User: The target is a TIGR03667 family PPOX class F420-dependent oxidoreductase from a Chloroflexota bacterium.

Target sequence: MSDNIHDFEDLIRDSQFAWFTTVRADGQPQPTPVWFIWDGATFVIYSQPQAQKVRNLRANPKVALSFAGDDEGEEYLVVMGHAAIDAQAPAPKDNAAYMAKYSAGIANIDMTPDSFNATFSLAIRITPMRVRGE

Starting nanobody, numbered sequentially along the chain: EVQLVESGGGLVQPGGSLRLSCAASGYTFSIRQTGWYRQAPGKGREFVAAILRSGSTNYADSVKGRFTISRDNSKNTVYLQMNSLRAEDTAVYYCAAVDFEALFKRYWGQGTQVTVSS

Structure prediction before any mutation:
């Protein structure tokens, strides 16, 4: 087991999506699958402004991102951290790493970069605080 | 549960027009895109047109200028106006709804047959 996120950069890079857990007002954890980019210090995800995960994180910024490296639970990473809306982050189509990773996925859901940009207009920045992984 | 029911298919001559309807029920807030796909005999299912809840539209090149997607929010219904129909447009047409909070999972209707015959 490791508590250094940099030991897991291959898992993070190779993961197509992550489970993003936020907490509802009634205390219920709510995991949702998300696309993401890791920049070496923080994660960025893009969301619709009206999504439940946005309401959750505004009330309680404590969140988790979970990555599975296999189907057996032998390789995994759990990132516990804080989420905030980042108005200074670039929009999705201006995030070169994000577009490199997800442009094929955007086309596969029959969207254009412009329509994706207009739809997933909120950048959520997740700062890791503590990790556990193997 | 999202349920989609297509209607408006039928037999039409080349150059003719049809209007397909997709009536939806059980839409959740996370369903943000509705579209039309088609499957011709012996071929894979292909994209035709989509409309976002914002009103933005996207079309396959093969139908651009001939087909128009639209939505009537009061009836919870999405339409595909098909003009200048060609034999190549013959297919089963499927309505699909996309859940933007479930990593873009698609829900499908049962399909409606469009036949363009000379």
């Amino acid at each position: 087991m490791s508590d250094n996120i940099h030991d897991f950069e291959d898992l993070i890079r190779d993961s197509q999506f992550a489970w993003f857990t936020t907490v509802r007002a009634d205390g219920q954890p709510q995991p949702t699958p998300v696309w993401f980019i890791w920049d070496g210090a923080t994660f960025v995800i893009y969301s619709q402004p009206q999504a439940q995960k946005v309401r959750n994180l505004r009330a309680n910024p404590k969140v988790a991102l979970s990555f599975a490296g296999d189907d057996e639970g032998e390789e995994y990473l759990v990132v516990m951290g804080h989420a905030a809306i980042d108005a200074q982050a670039p929009a999705p189509k201006d995030n070169a790493a994000y577009m490199a990773k997800y442009s094929a996925g955007i086309a596969n859901i029959d969207m254009t970069p412009d329509s994706f940009n207009a739809t997933f207009s909120l950048a959520i920045r997740i700062t890791p605080m503590r990790v556990r992984g193997e | 549960e999202v349920q989609l029911v297509e209607s408006g298919g039928g037999l039409v001559q080349p150059g003719g027009s049809l209007r397909l309807s997709c009536a939806a029920s059980g839409y959740t807030f996370s369903i943000r895109q509705t579209g039309w796909y088609r499957q011709a005999p012996g071929k894979g299912r292909e994209f035709v047109a989509a409309i976002l809840r914002s009103g933005s539209t996207n079309y396959a090149d093969s139908v651009k200028g001939r087909f128009t997607i639209s939505r009537d929010n009061s009836k919870n219904t999405v339409y595909l106006q098909m003009n200048s129909l060609r034999a190549e447009d013959t297919a089963v047409y499927y309505c699909a709804a996309v859940d933007f909070e479930a990593l873009f999972k698609r829900y499908w209707g049962q399909g409606t047959q469009v036949t363009v015959s000379s």

Reply: All structures and binding effects here are computed estimates that only experiments could confirm.

User: What does Q33K do in the nanobody's CDR1?

Reply: The predicted effect is strongly negative. The binder's Gln33 hydrogen-bonds to the backbone of target Ile109, and with lysine the complex cannot be modelled reliably. A neutral amide probably suits that backbone better than a longer, charged side chain.

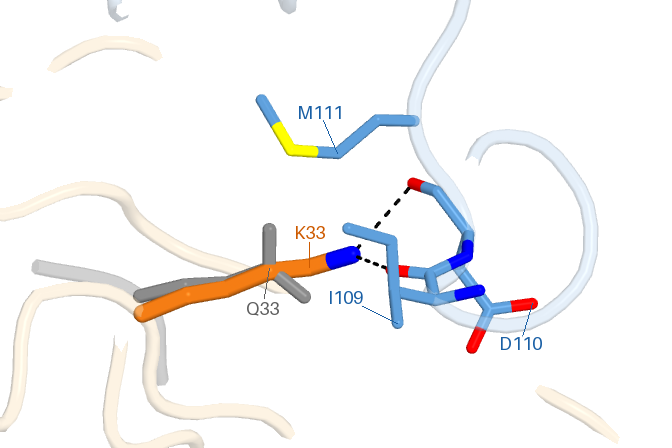
Q33K beside target Ile109, Asp110 and Met111, with the old side chain gray, the new one orange and target residues blue. Throughout, dashed lines are the polar contacts of just the one model drawn; some don't hold up in repeat predictions, and the text doesn't count them.

User: How about N58I, in CDR2?

Reply: This swap is expected to hurt. The binder's Asn58 makes a hydrogen bond to the backbone of target Asp110, in a loop. The variant's placement is uncertain, but an isoleucine side chain cannot make that bond, which may explain the setback.

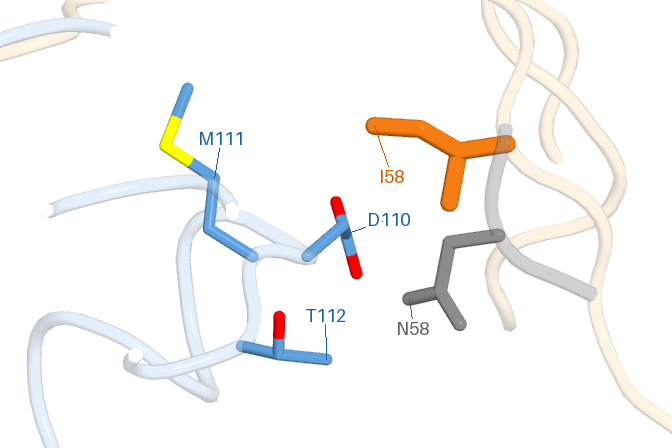
N58I with target Asp110, Met111 and Thr112.

User: And F100L, in CDR3?

Reply: The predicted effect is negative. The binder's Phe100 rests against target Gln48, Met111, Thr119 and Phe120, while the leucine version has no dependable binding geometry. Leucine is also hydrophobic, but it may lack the breadth of a flat ring needed to cover this patch.

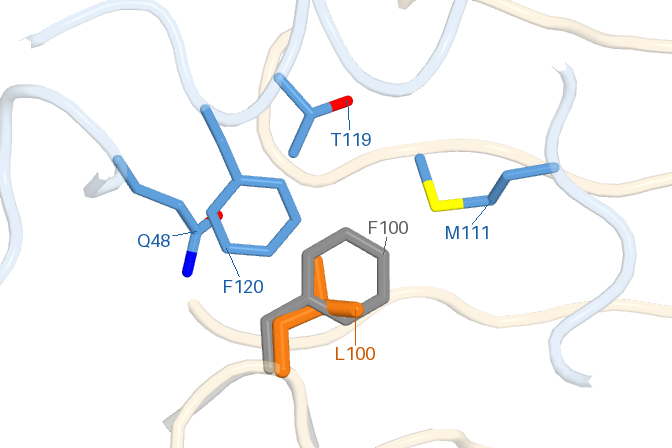
F100L among target Gln48, Met111, Thr119 and Phe120.

User: What happens with L103R, also in CDR3?

Reply: It is expected to hurt badly. The binder's Leu103 nestles against target Phe17, Pro33, Val34 and Trp35, a nonpolar patch of strand and loop residues. No convincing complex emerges with arginine, presumably because burying a charge there is costly.

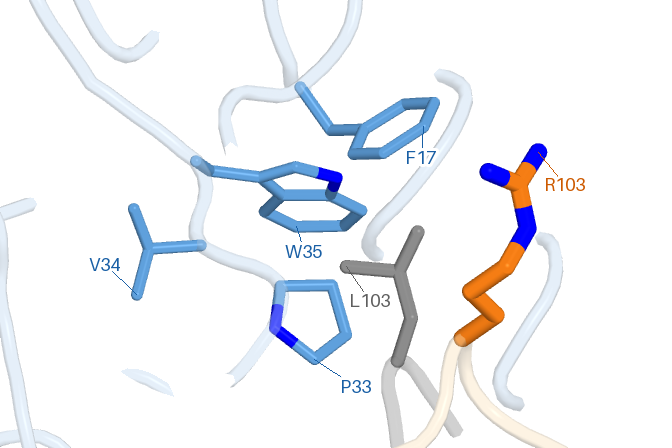
L103R next to target Phe17, Pro33, Val34 and Trp35.

User: What about L103V at the same position?

Reply: Here too the predicted effect is strongly negative, and the binder's placement is unresolved. Valine is nonpolar but shorter, and it branches nearer the backbone, so it may not reach the surface leucine covers. Together, these swaps suggest that shape matters as well as hydrophobicity.

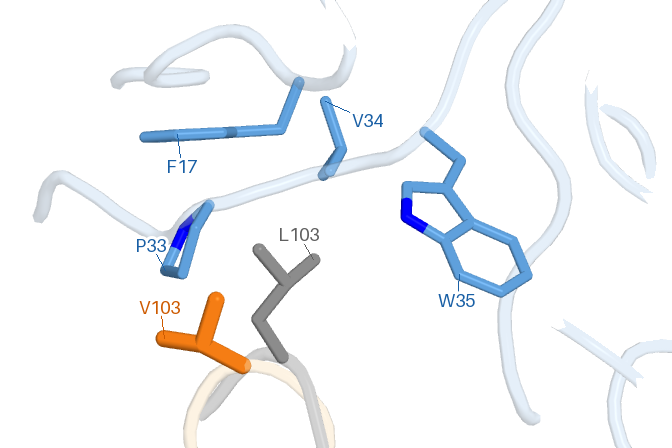
L103V facing target Phe17, Pro33, Val34 and Trp35.

User: How does F29D in CDR1 fare?

Reply: It is expected to help. The binder's Phe29 leans on target Gln50, whereas Asp29 makes no lasting contact with the target, so the contacts do not explain the gain. The target's net negative charge offers no obvious explanation either. F29D is carried forward in the best design so far.

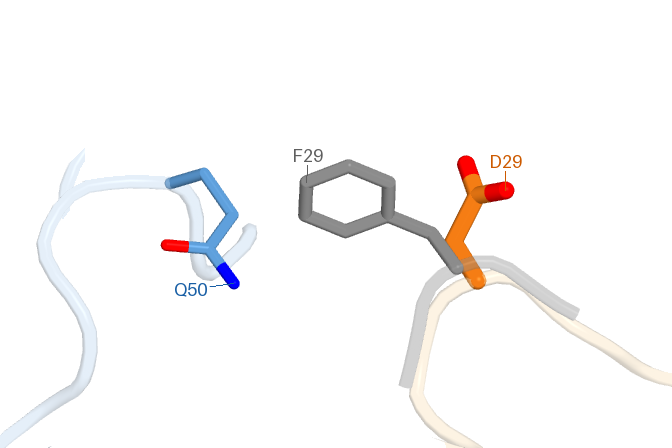
F29D near target Gln50.

User: With F29D in place, what does F100W do?

Reply: Its predicted effect is negative. Like phenylalanine, the binder's Trp100 lies against target Gln48, Thr119 and Phe120, but it no longer meets Met111. The larger ring system may fit this patch less comfortably, so being aromatic does not seem sufficient.

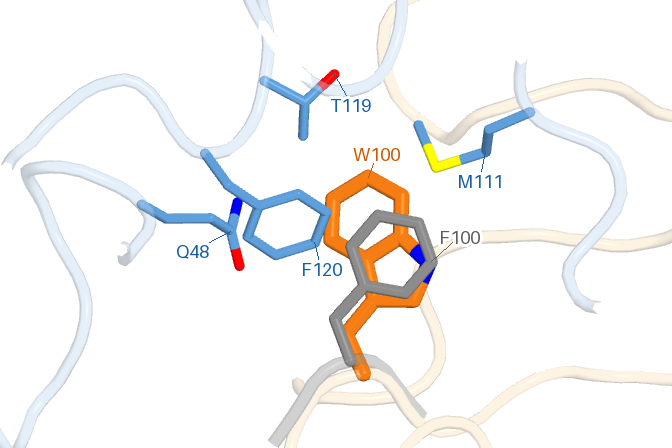
F100W with target Gln48, Met111, Thr119 and Phe120.

User: What is the outcome for L52Q, in CDR2?

Reply: The predicted effect is about neutral. The binder's Leu52 touches target Met111, while Gln52 instead hydrogen-bonds to Thr119 in a target helix. The binder's Phe100 also loses contact with Met111. The polar gain may roughly offset the nonpolar losses, and the best design so far keeps leucine.

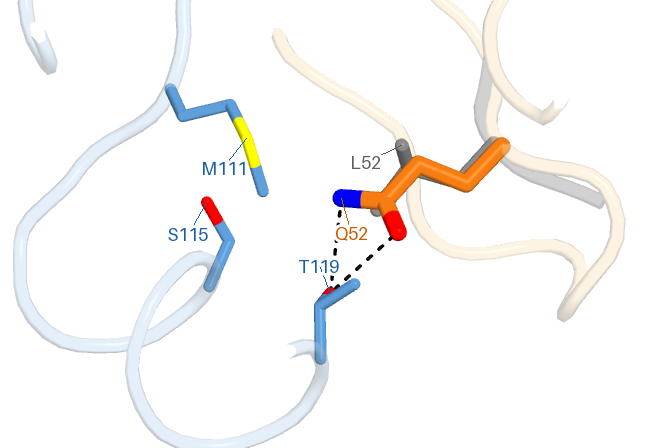
L52Q near target Met111, Ser115 and Thr119.

User: Back in CDR3, how about F100I?

Reply: Isoleucine is expected to hurt a great deal. No trustworthy arrangement replaces the phenylalanine's contacts with target Gln48, Met111, Thr119 and Phe120. Since leucine and tryptophan also fall short, the site seems to prefer a flat ring of moderate size. Isoleucine's branch near the backbone may make it especially awkward.

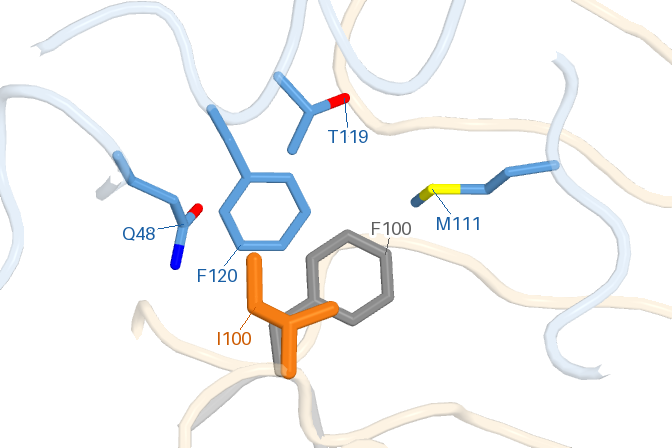
F100I beside target Gln48, Met111, Thr119 and Phe120.

User: What about its neighbour, with E101K?

Reply: The swap has a large negative predicted effect. The binder's Glu101 hydrogen-bonds to target Gln48 and forms a salt bridge with Lys53, in a target helix. The lysine variant cannot be placed with any certainty. Reversing the charge probably turns attraction to Lys53 into repulsion.

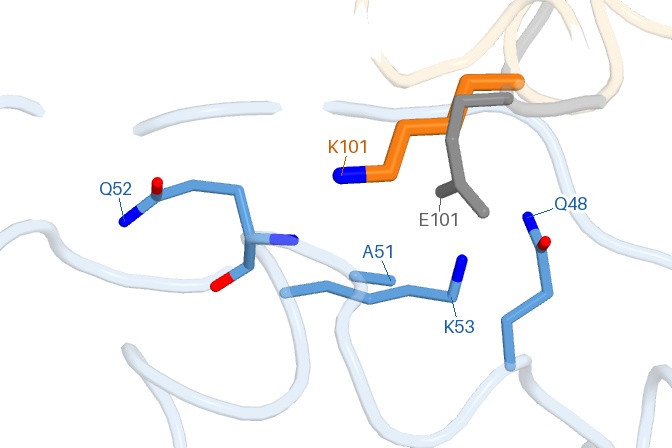
E101K laid onto the earlier design's pose, with target Gln48, Ala51, Gln52 and Lys53.

User: And E101D?

Reply: This is expected to hurt as well. The binder's Asp101 keeps the salt bridge with target Lys53 but loses the hydrogen bond to Gln48. Aspartate is one carbon shorter than glutamate and probably cannot reach both partners at once.

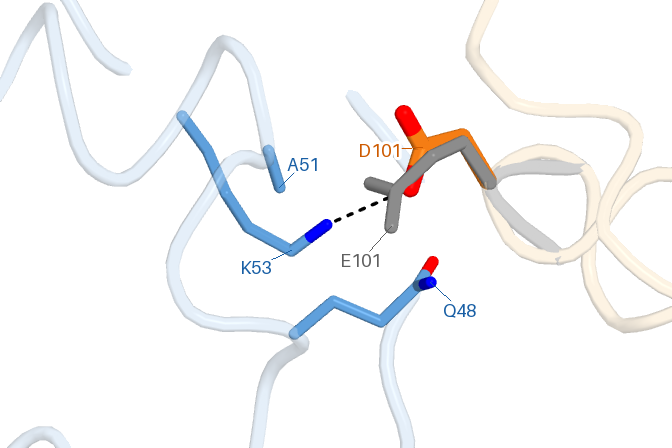
E101D alongside target Gln48, Ala51 and Lys53.

User: Returning to CDR1, what does Q33I do?

Reply: The prediction is a strongly negative effect. Isoleucine cannot reproduce the hydrogen bond from the binder's Gln33 to the backbone of target Ile109, and the modelled complex is unreliable. With lysine also faring poorly, this position appears to need the right length and a neutral polar tip.

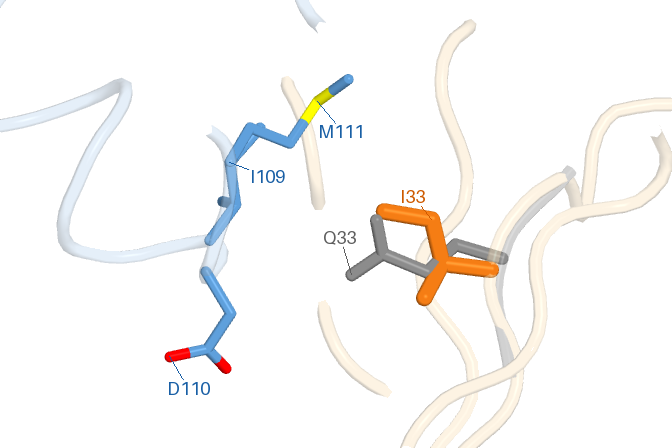
Q33I next to target Ile109, Asp110 and Met111.

User: How does R32D, next door, turn out?

Reply: The predicted effect is positive. The binder's Arg32 hydrogen-bonds to target Gln48 in the starting design, but in the best design so far it only grazes Gln48 and Gln50. Asp32 merely brushes Gln48. Arginine thus seems to have little to lose, though these faint contacts leave the improvement unexplained. R32D is kept alongside F29D.

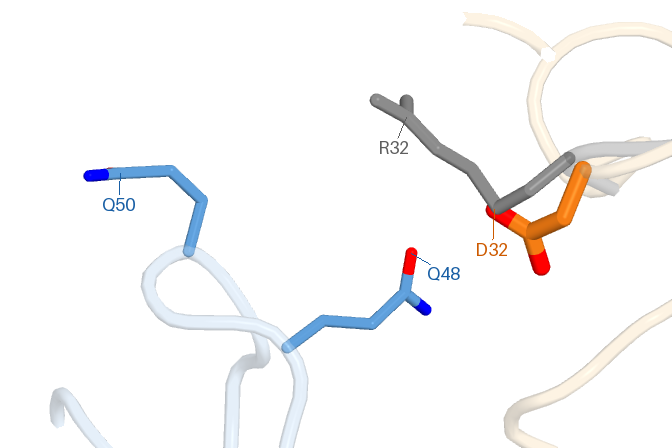
R32D near target Gln48 and Gln50.

User: On that design, what does E101Q do?

Reply: Glutamine is expected to hurt. The binder's Gln101 hydrogen-bonds to both target Gln48 and Lys53, but being neutral, it cannot form glutamate's salt bridge. Aspartate keeps the charge and glutamine keeps the reach, and the results suggest that both properties are needed.

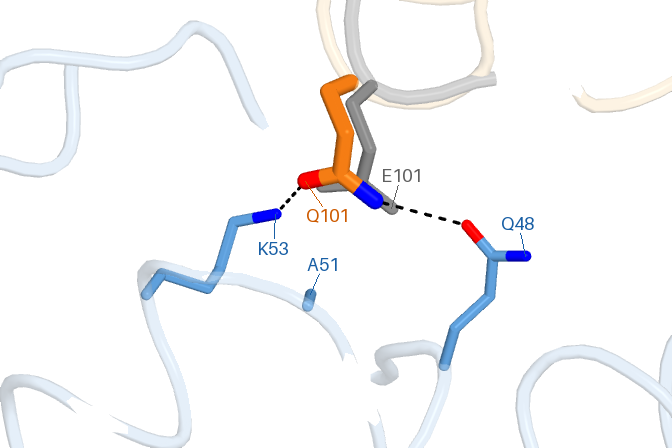
E101Q with target Gln48, Ala51 and Lys53.

User: And E101G?

Reply: The predicted effect is sharply negative. The bonds to target Gln48 and Lys53 vanish, and the binder's Gly101 only skims target Pro33. Elsewhere, the binder's Asn58 loses its hydrogen bond to the backbone of target Asp110. Removing this side chain may loosen CDR3 and shift how the whole nanobody sits.

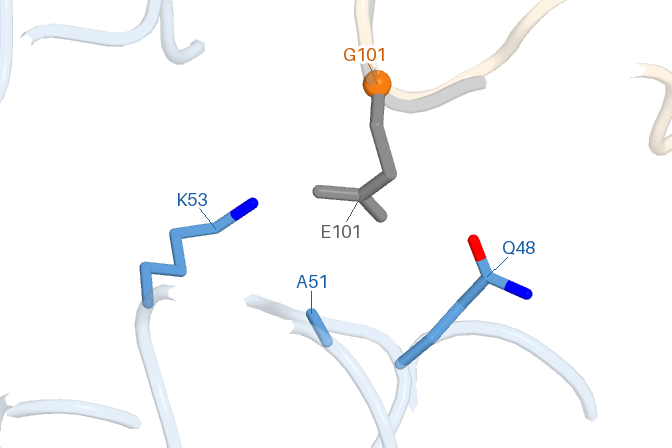
E101G beside target Gln48, Ala51 and Lys53.

User: What happens with V98M, in CDR3?

Reply: This swap is expected to help. The binder's Val98 has no consistent contact with the target, while Met98 settles against Ile109 in a target helix. The longer, flexible side chain probably bridges a gap that valine cannot, adding hydrophobic contact with a residue that the binder's Gln33 and Phe104 already engage. V98M is carried forward.

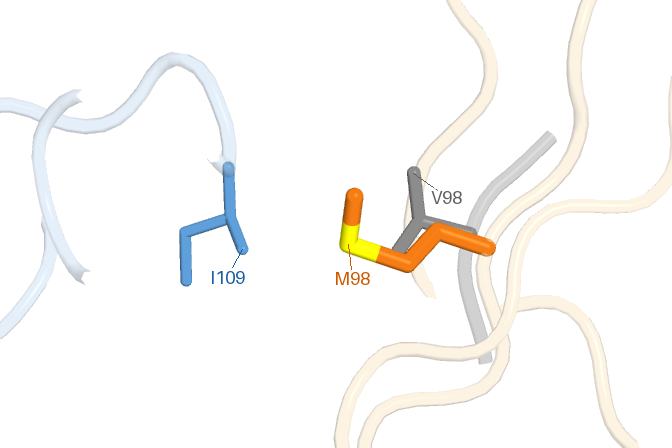
V98M next to target Ile109.

User: Which design comes out best overall?

Reply: The one combining F29D, R32D and V98M. It is predicted to bind far better than the starting nanobody, and its interface is modelled with confidence.

Final sequence: EVQLVESGGGLVQPGGSLRLSCAASGYTDSIDQTGWYRQAPGKGREFVAAILRSGSTNYADSVKGRFTISRDNSKNTVYLQMNSLRAEDTAVYYCAAMDFEALFKRYWGQGTQVTVSS

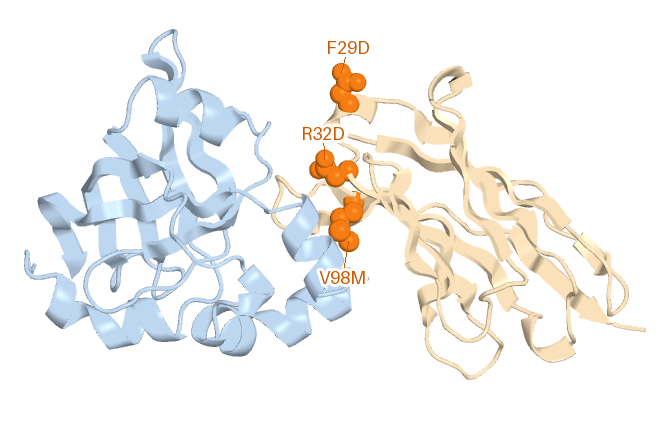
The whole final complex, with the target pale blue, the binder pale orange and the side chains that differ from the start as orange spheres.

User: So what does this target want from a binder?

Reply: The predictions favor closely fitted hydrophobic side chains in CDR3. The binder's Phe100 covers target Gln48, Met111, Thr119 and Phe120, Leu103 meets Phe17, Pro33 and Val34, and Met98 reaches Ile109. They also favor precise polar partners: glutamate at binder position 101 for target Gln48 and Lys53, glutamine at 33 for the Ile109 backbone, and asparagine at 58 for the Asp110 backbone.

Other modelled contacts are never varied, so their importance is untested. The binder's Phe104 sits against target Trp35, Ile109 and Phe120. Its Arg106 bonds to the backbone of target Asn108 and forms a salt bridge with Asp110, which the framework residues Tyr37 and Phe47 also contact.

There is more freedom at binder position 52, where leucine and glutamine do about equally well, and at 29 and 32, where aspartate is favored for reasons the contacts do not reveal. The predictions argue against aliphatic or oversized residues at 100, arginine or valine at 103, shortening or neutralizing Glu101 or reversing its charge, and giving up the amides at 33 and 58.